The target is a putative pre-16S rRNA nuclease from Alphaproteobacteria.

Target sequence: MRQTLSPGDRVIGIDFGDRKIGLAISDGLRTVASPIETLVRGKRFADDVPRLREVFAERDVKAIVLGWPLQMDGTPGPRCQATIAFARNLRTLAGIDLPTLLWDERLTSSMVEKFLIGEMDMTRGKRRKIVDQMAAVVILQSALDAL

Starting nanobody, numbered sequentially along its chain: QVQLQESGGGLVQAGGSLTLSCAVSGLTFSLYVMGWFRQAPGKEREFVAAISSSGGSTYYTDSVKGRFTISRDNAKNTVFLQMNSLKPEDTAVYYCAASRIVIANYKHWDLVVDYWGQGTQVTVSS

Predicted structure:
């Protein structure tokens, strides 16, 4: 993964959920992750393709980090299978043919939500949107830190 | 269509060496992470090693680190596994694999495999 990247190349982090897709972007030095947006999923993957293509095309993206949602006991579950299917669909159905890392990131959404409840007085809707965006950032940042 | 053809397997004494090769056709080799898996009798297929599409990064399961070396030649569309200091527990069918998706879990590596080879038997006698 690292050896295929040049200075200035960016990495997108993805938190793939049942209803939403959280997106984050690295800087050109790949040291800091920041949020892009949270996509509300359509009924089919094909409904999401136009927006996914726009997000990737607006940025010089060379790799994907996608959260790999192991169960609390460390084993893969149904969400891991859905995540693999999403990663394959990006390539085969959206034409986003980039090297992809499935990264083990547990507790990201619940940790962020607990912080926001305890430290910020935010509405449920606002809190949910921020939590989704921050989960993708945590996924990407933890991968960048391990490089 | 896509073909992954392993060669170089055989019988070897413990402490010996073998080099496995995998010739790949029908895909754009330079875009794929290449890897080796193995399956011992009565066990599940397990990850052994992988090499990035450029060859710049290599990944190994703990039991083979320091003994096995994965390499690739993108001009020849071939991936290699140099196996040194072989042990009886290395006895297995070894499979070549091609992937676009790497899995990482705190020092544990795996691949989401797109294409498998047919396998080559490696037998290490004690």

Every structure and effect described here is a prediction, and none rests on a binding measurement.

## Trial 1

The first parent, meaning the best design so far, is the starting nanobody. Its CDR3 takes I to M at position 101 and I to W at position 103, and predicted affinity falls, so the parent stays.

Binder I101 lies against target A87, T100 and L102, and binder I103 against target W68 and L102. The variant has no reliable pose. This largely nonpolar surface may suit compact side chains better than flexible methionine or bulky tryptophan.

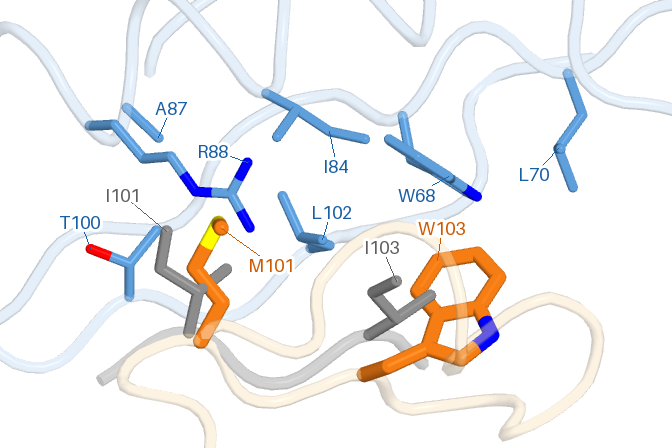
I to M at 101 and I to W at 103 near target W68, A87 and L102, with old side chains gray, new ones orange and target residues blue. Each close-up shows one of several predicted models, with close polar atoms joined by dashes; the description keeps to bonds found in a majority of the models.

## Trial 2

With S to R at position 53 in CDR2 and I to R at position 103, predicted binding is much weaker. Both edits are dropped.

Binder S53 only grazes target T4, and the variant cannot be placed with confidence. A charge where I103 covers target W68 and L102 is a plausible cause, though the edits are not tested separately.

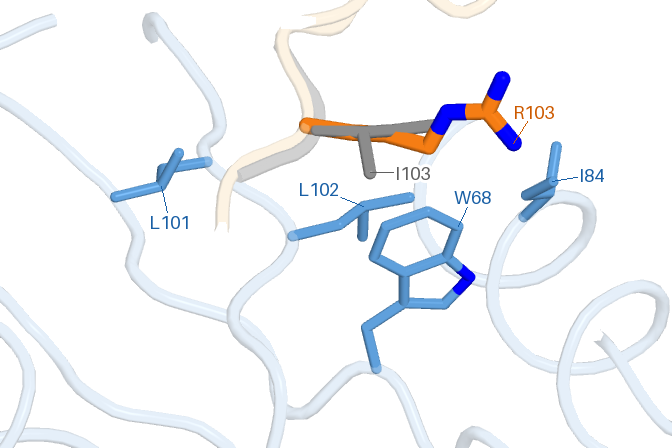
I to R at 103, with target W68 and L102.

## Trial 3

R to H at position 100 and V to L at position 102 leave predicted affinity about level, and the parent stands.

Binder R100 forms a salt bridge with target D97 but sits near the like charge of target R91. Histidine gives up the bridge and hydrogen-bonds to R91. Leucine, like valine, pairs its backbone with target T100 and L102 and rests on target L101. The pose shifts, bringing binder H108 and L111 onto target P76 while binder I101 loses some packing. Gains and losses may cancel.

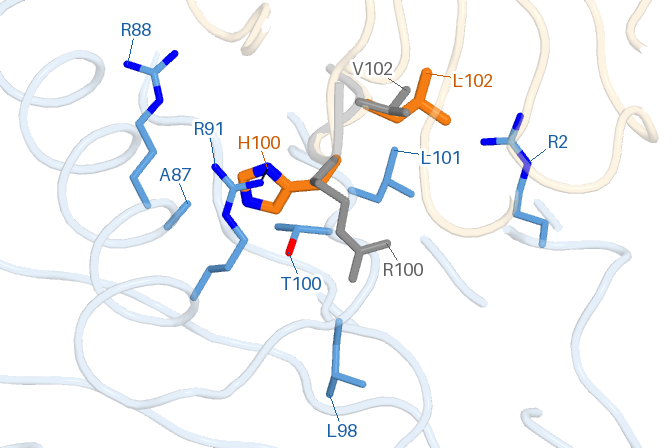
R to H at 100 and V to L at 102, with target R91, T100 and L101.

## Trial 4

The edits are Y to R at position 59 in CDR2 and D to N at position 114 in CDR3. Predicted affinity falls sharply, and neither is kept.

Binder Y59 hardly reaches target M1, whereas binder D114 forms a salt bridge with target R91. Asparagine has a similar shape but no charge, which may contribute, though no trustworthy pose emerges to check this.

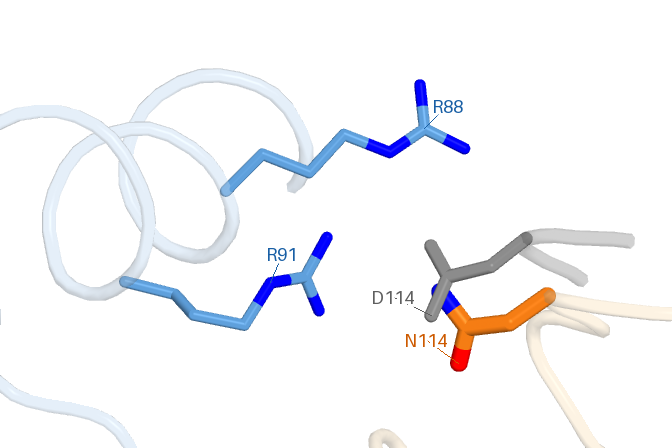
D to N at 114, with target R88 and R91.

## Trial 5

Pairing N to K at position 105 with D to N at position 114 makes predicted binding far weaker. The parent is unchanged.

Binder N105 rests against target D104. Lysine might seem to suit that acid, but target R106 is also nearby, and the variant finds no dependable pose. The edit shared with trial 4 casts suspicion on binder N114 without isolating it.

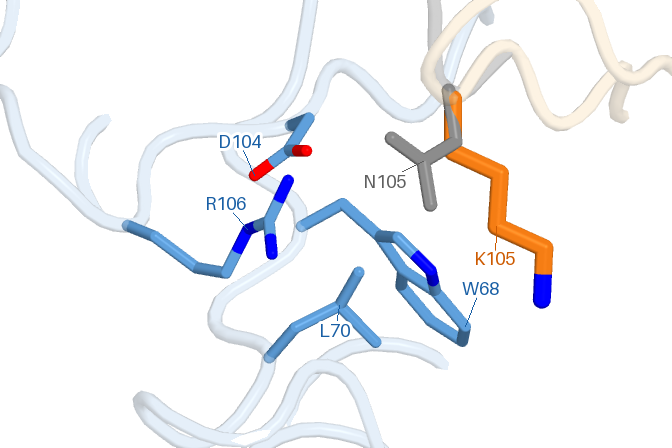
N to K at 105, with target D104 and R106.

## Trial 6

Predicted affinity holds roughly steady after S to Y at position 57 in CDR2 and D to S at position 114. Neither is carried forward.

Binder residue 57 only brushes target Q3 in either form. Serine at 114 loses the salt bridge to target R91, but in a shifted pose binder H108 meets target P76, and binder L111 meets target W68 and P76. That packing may compensate, so the bridge appears dispensable in some settings.

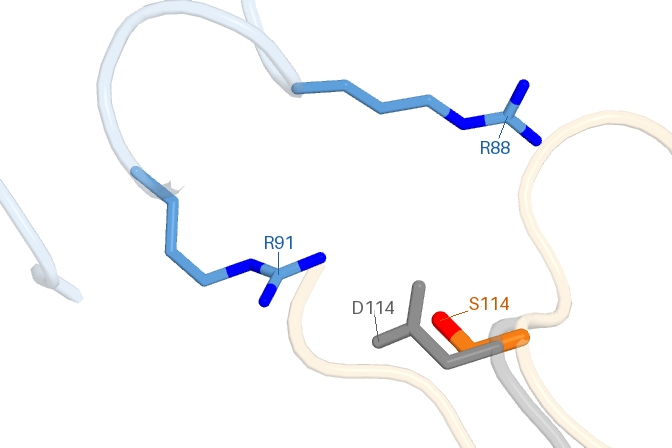
D to S at 114, with target R88 and R91.

## Trial 7

This trial combines V to W at position 112 with D to S at position 114. Predicted binding is much weaker, and the parent remains.

Binder V112 sits against I84 on a target helix, and the variant's placement is uncertain. Since serine at 114 is tolerated in trial 6, albeit with another partner, crowding by tryptophan is the likelier explanation.

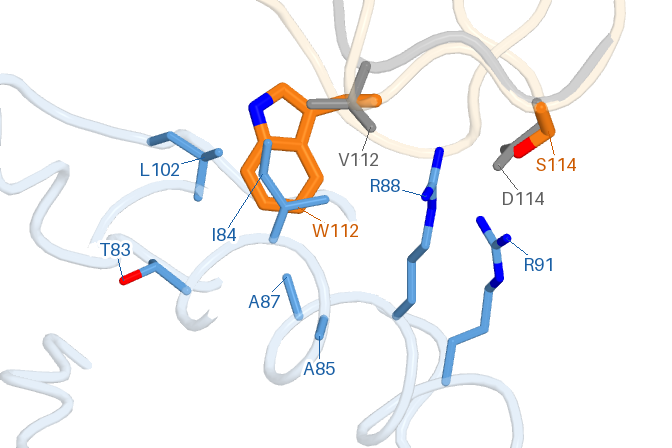
V to W at 112 and D to S at 114, laid onto the parent's pose, with target I84, R88 and R91.

## Trial 8

S to Y at position 54 in CDR2, together with V to P at position 102, brings a large fall in predicted affinity. Both are discarded.

Binder S54 skims target Q3 and T4, while binder V102 makes backbone hydrogen bonds with target T100 and L102. Proline lacks the amide hydrogen this strand pairing uses, which could explain why no convincing pose is found.

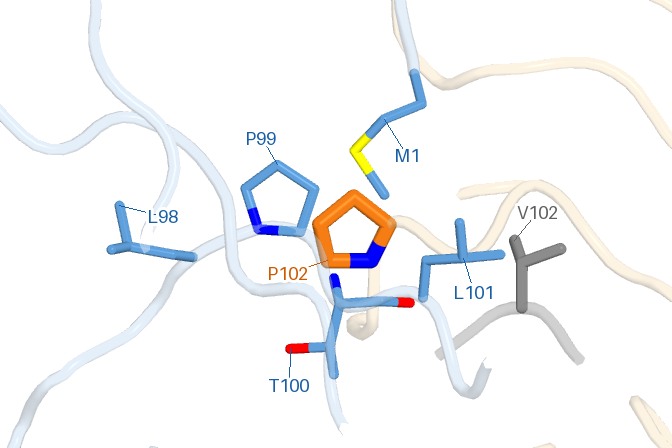
V to P at 102, laid onto the parent's pose, with target T100 and L101.

## Trial 9

CDR2 takes S to N at position 54 and G to S at position 56. Predicted affinity rises, and this variant becomes the parent.

The old residues have only glancing contact around target Q3. In a shifted pose, binder N54 hydrogen-bonds to the backbone of target I117 and G118, and binder S56 to that of I117. Binder S53 also bonds to target E119, while binder A104 and N105 lose packing. Small polar side chains suit exposed backbone, which may account for the gain.

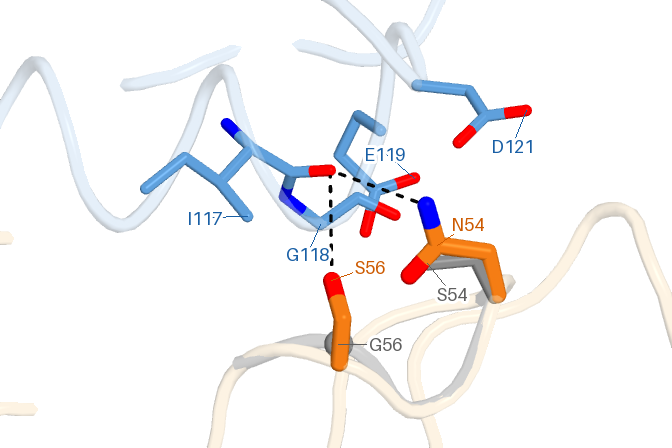
S to N at 54 and G to S at 56, the old binder laid onto the new pose, with target I117, G118 and E119.

## Trial 10

Next come L to R at position 31 in CDR1 and V to T at position 102. Predicted binding is stronger, and both pass into the new parent.

Binder L31 has no consistent contact, and arginine just reaches the oppositely charged target D97. Threonine, branched like valine, keeps the strand pairing and the contact with target L101 but loses target F115. The pose moves again: CDR2 gives up contacts with target G118 and E119, binder N54 meets target Q3, and binder H108 and L111 settle on target P76. Either edit could be responsible.

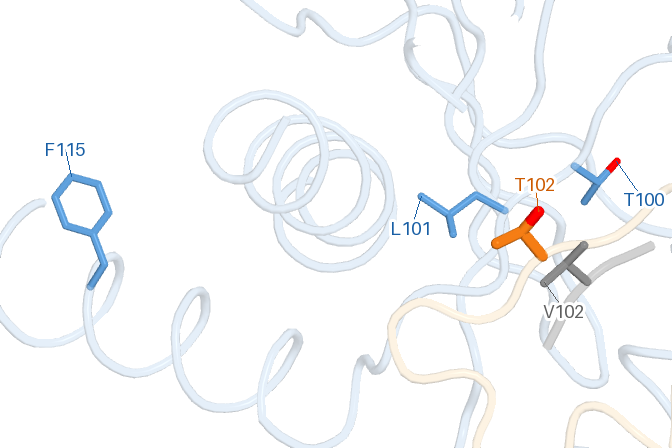
V to T at 102, with target T100, L101 and F115.

## Trial 11

Predicted affinity falls with I to L at position 103 and V to Q at position 113, so the parent is retained.

Leucine covers target W68 and L102 as isoleucine does. Glutamine turns a marginal contact with target R88 into a hydrogen bond involving the backbone. Binder I101 gains target A87, but binder N54 leaves target Q3 and binder T102 leaves target L101. These changes do not clearly explain the decline.

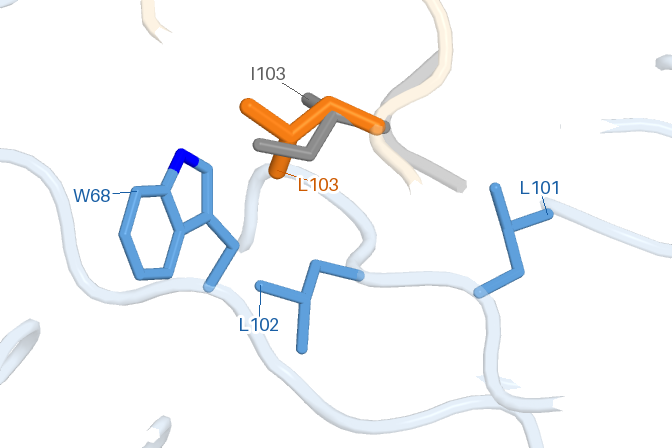
I to L at 103, with target W68 and L102.

## Trial 12

A to P at position 104 and H to L at position 108 make predicted binding weaker. The pair is not adopted.

In this parent, binder A104 lies on target W103, and proline makes only faint contact with target L102 and W103. Binder residue 108 exchanges target P76 for W68. Loosening at either place could underlie the loss.

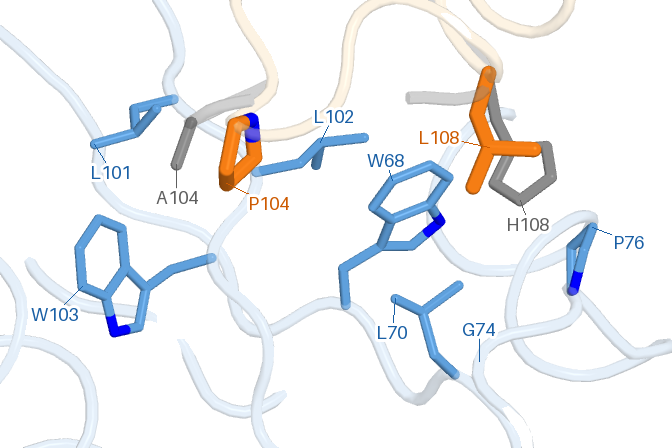
A to P at 104 and H to L at 108, with target W68, P76 and W103.

## Trial 13

Here I to L at position 103 joins A to P at position 104. Predicted affinity rises, giving a new parent.

Binder L103 holds target W68 and L102, and binder P104 now lies against target L101 as well as W103. Proline may add nonpolar contact and stiffen the loop. Each edit appears earlier in a losing pair, so either the partners there do the harm or these neighbors work best together.

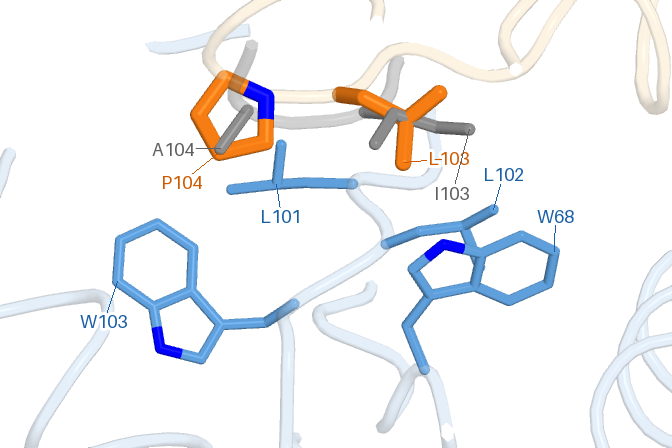
I to L at 103 and A to P at 104, with target W68, L101, L102 and W103.

## Trial 14

After S to A at position 57 and P to R at position 104, predicted binding is far weaker. Both edits are set aside.

Alanine removes the hydrogen bond that binder S57 now makes to target Q3. Arginine pairs its backbone with target L102 and D104 and keeps target W103, but loses target L101. The new backbone bonds apparently cannot make up for what the pair gives away.

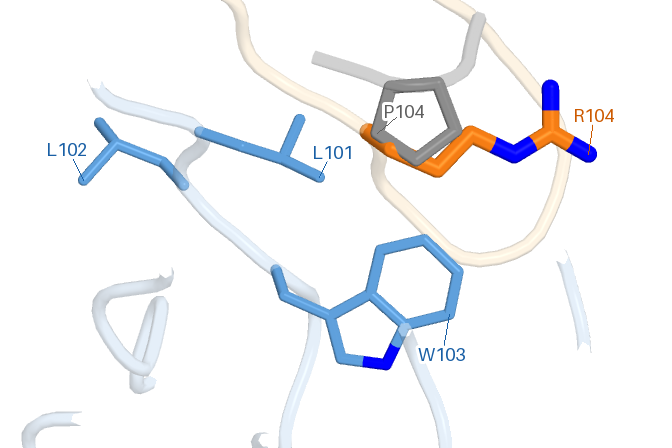
P to R at 104, with target L101, L102 and W103.

## Trial 15

The edits are N to H at position 54 and D to Q at position 114. Predicted affinity falls steeply, leaving the parent in place.

Binder N54 is by now only marginally near target Q3 and T4, whereas binder D114 forms salt bridges with target R88 and R91. The variant yields no credible pose. Lost charge pairing is a reasonable suspect, though histidine may contribute.

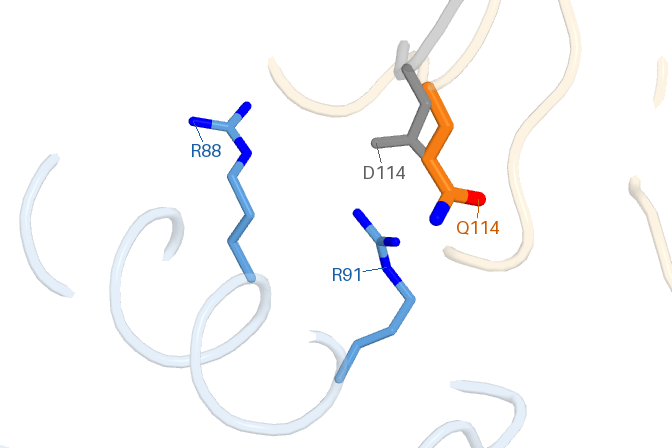
D to Q at 114, with target R88 and R91.

## Trial 16

H to N at position 108 and L to A at position 111 leave predicted binding much weaker, and neither is kept.

Binder H108 and L111 both rest on target P76, and H108 hydrogen-bonds to the backbone of target G74. Asparagine keeps the packing without that bond. Alanine loses P76 and only grazes target I84 and R88. The smaller side chains probably hold this target loop less well.

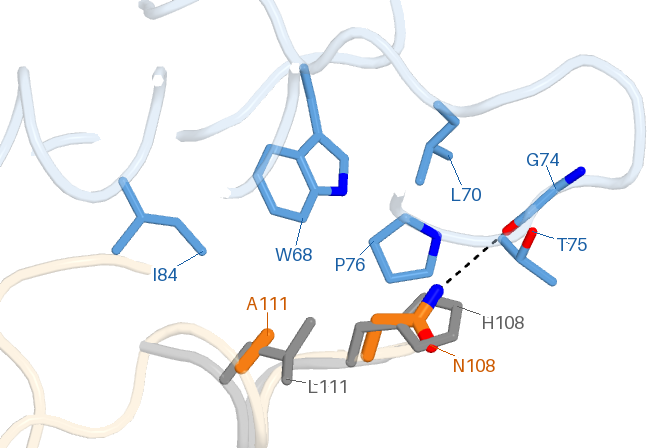
H to N at 108 and L to A at 111, with target G74, P76 and I84.

## The resulting design

The best design comes from trial 13 and carries the edits of trials 9, 10 and 13. Its predicted binding is far stronger than the starting nanobody's, with moderate confidence in the modelled interface.

Sequence: QVQLQESGGGLVQAGGSLTLSCAVSGLTFSRYVMGWFRQAPGKEREFVAAISSNGSSTYYTDSVKGRFTISRDNAKNTVFLQMNSLKPEDTAVYYCAASRITLPNYKHWDLVVDYWGQGTQVTVSS

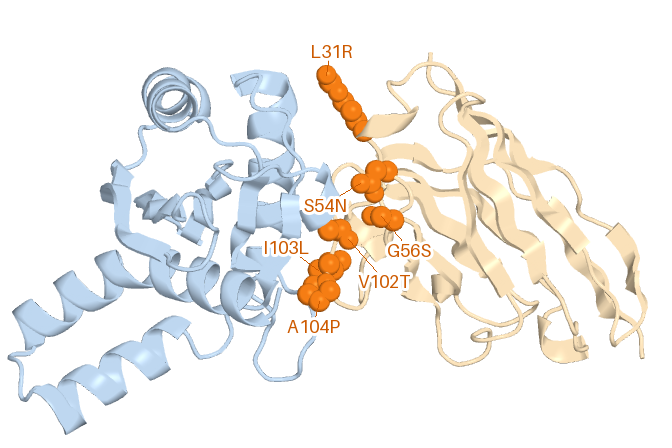
The whole final complex, target pale blue and binder pale orange, with side chains that differ from the start as orange spheres.

## What this target wants

The predictions favor a CDR3 whose backbone, at positions 100 and 102, pairs with the target strand at T100 and L102. Position 102 accepts valine, leucine or threonine. Medium-sized aliphatic residues at binder 101 and 103 cover target L102 and W68, and proline at 104, alongside leucine at 103, suits target L101 and W103. Further along, the models favor binder H108 and L111 on target P76 and a compact V112 on target I84.

Around this core, the predictions favor complementary charges: binder R31 and R100 at target D97, and binder D114 at target R88 and R91, although one variant tolerates serine at 114. Small polar residues at binder 56 and 57 suit target Q3.

The edits to avoid, judged only from pairs with weaker predicted binding, are proline at binder 102, tryptophan or arginine at 103, arginine at 104, tryptophan at 112, an amide at 114, and smaller side chains at 108 and 111.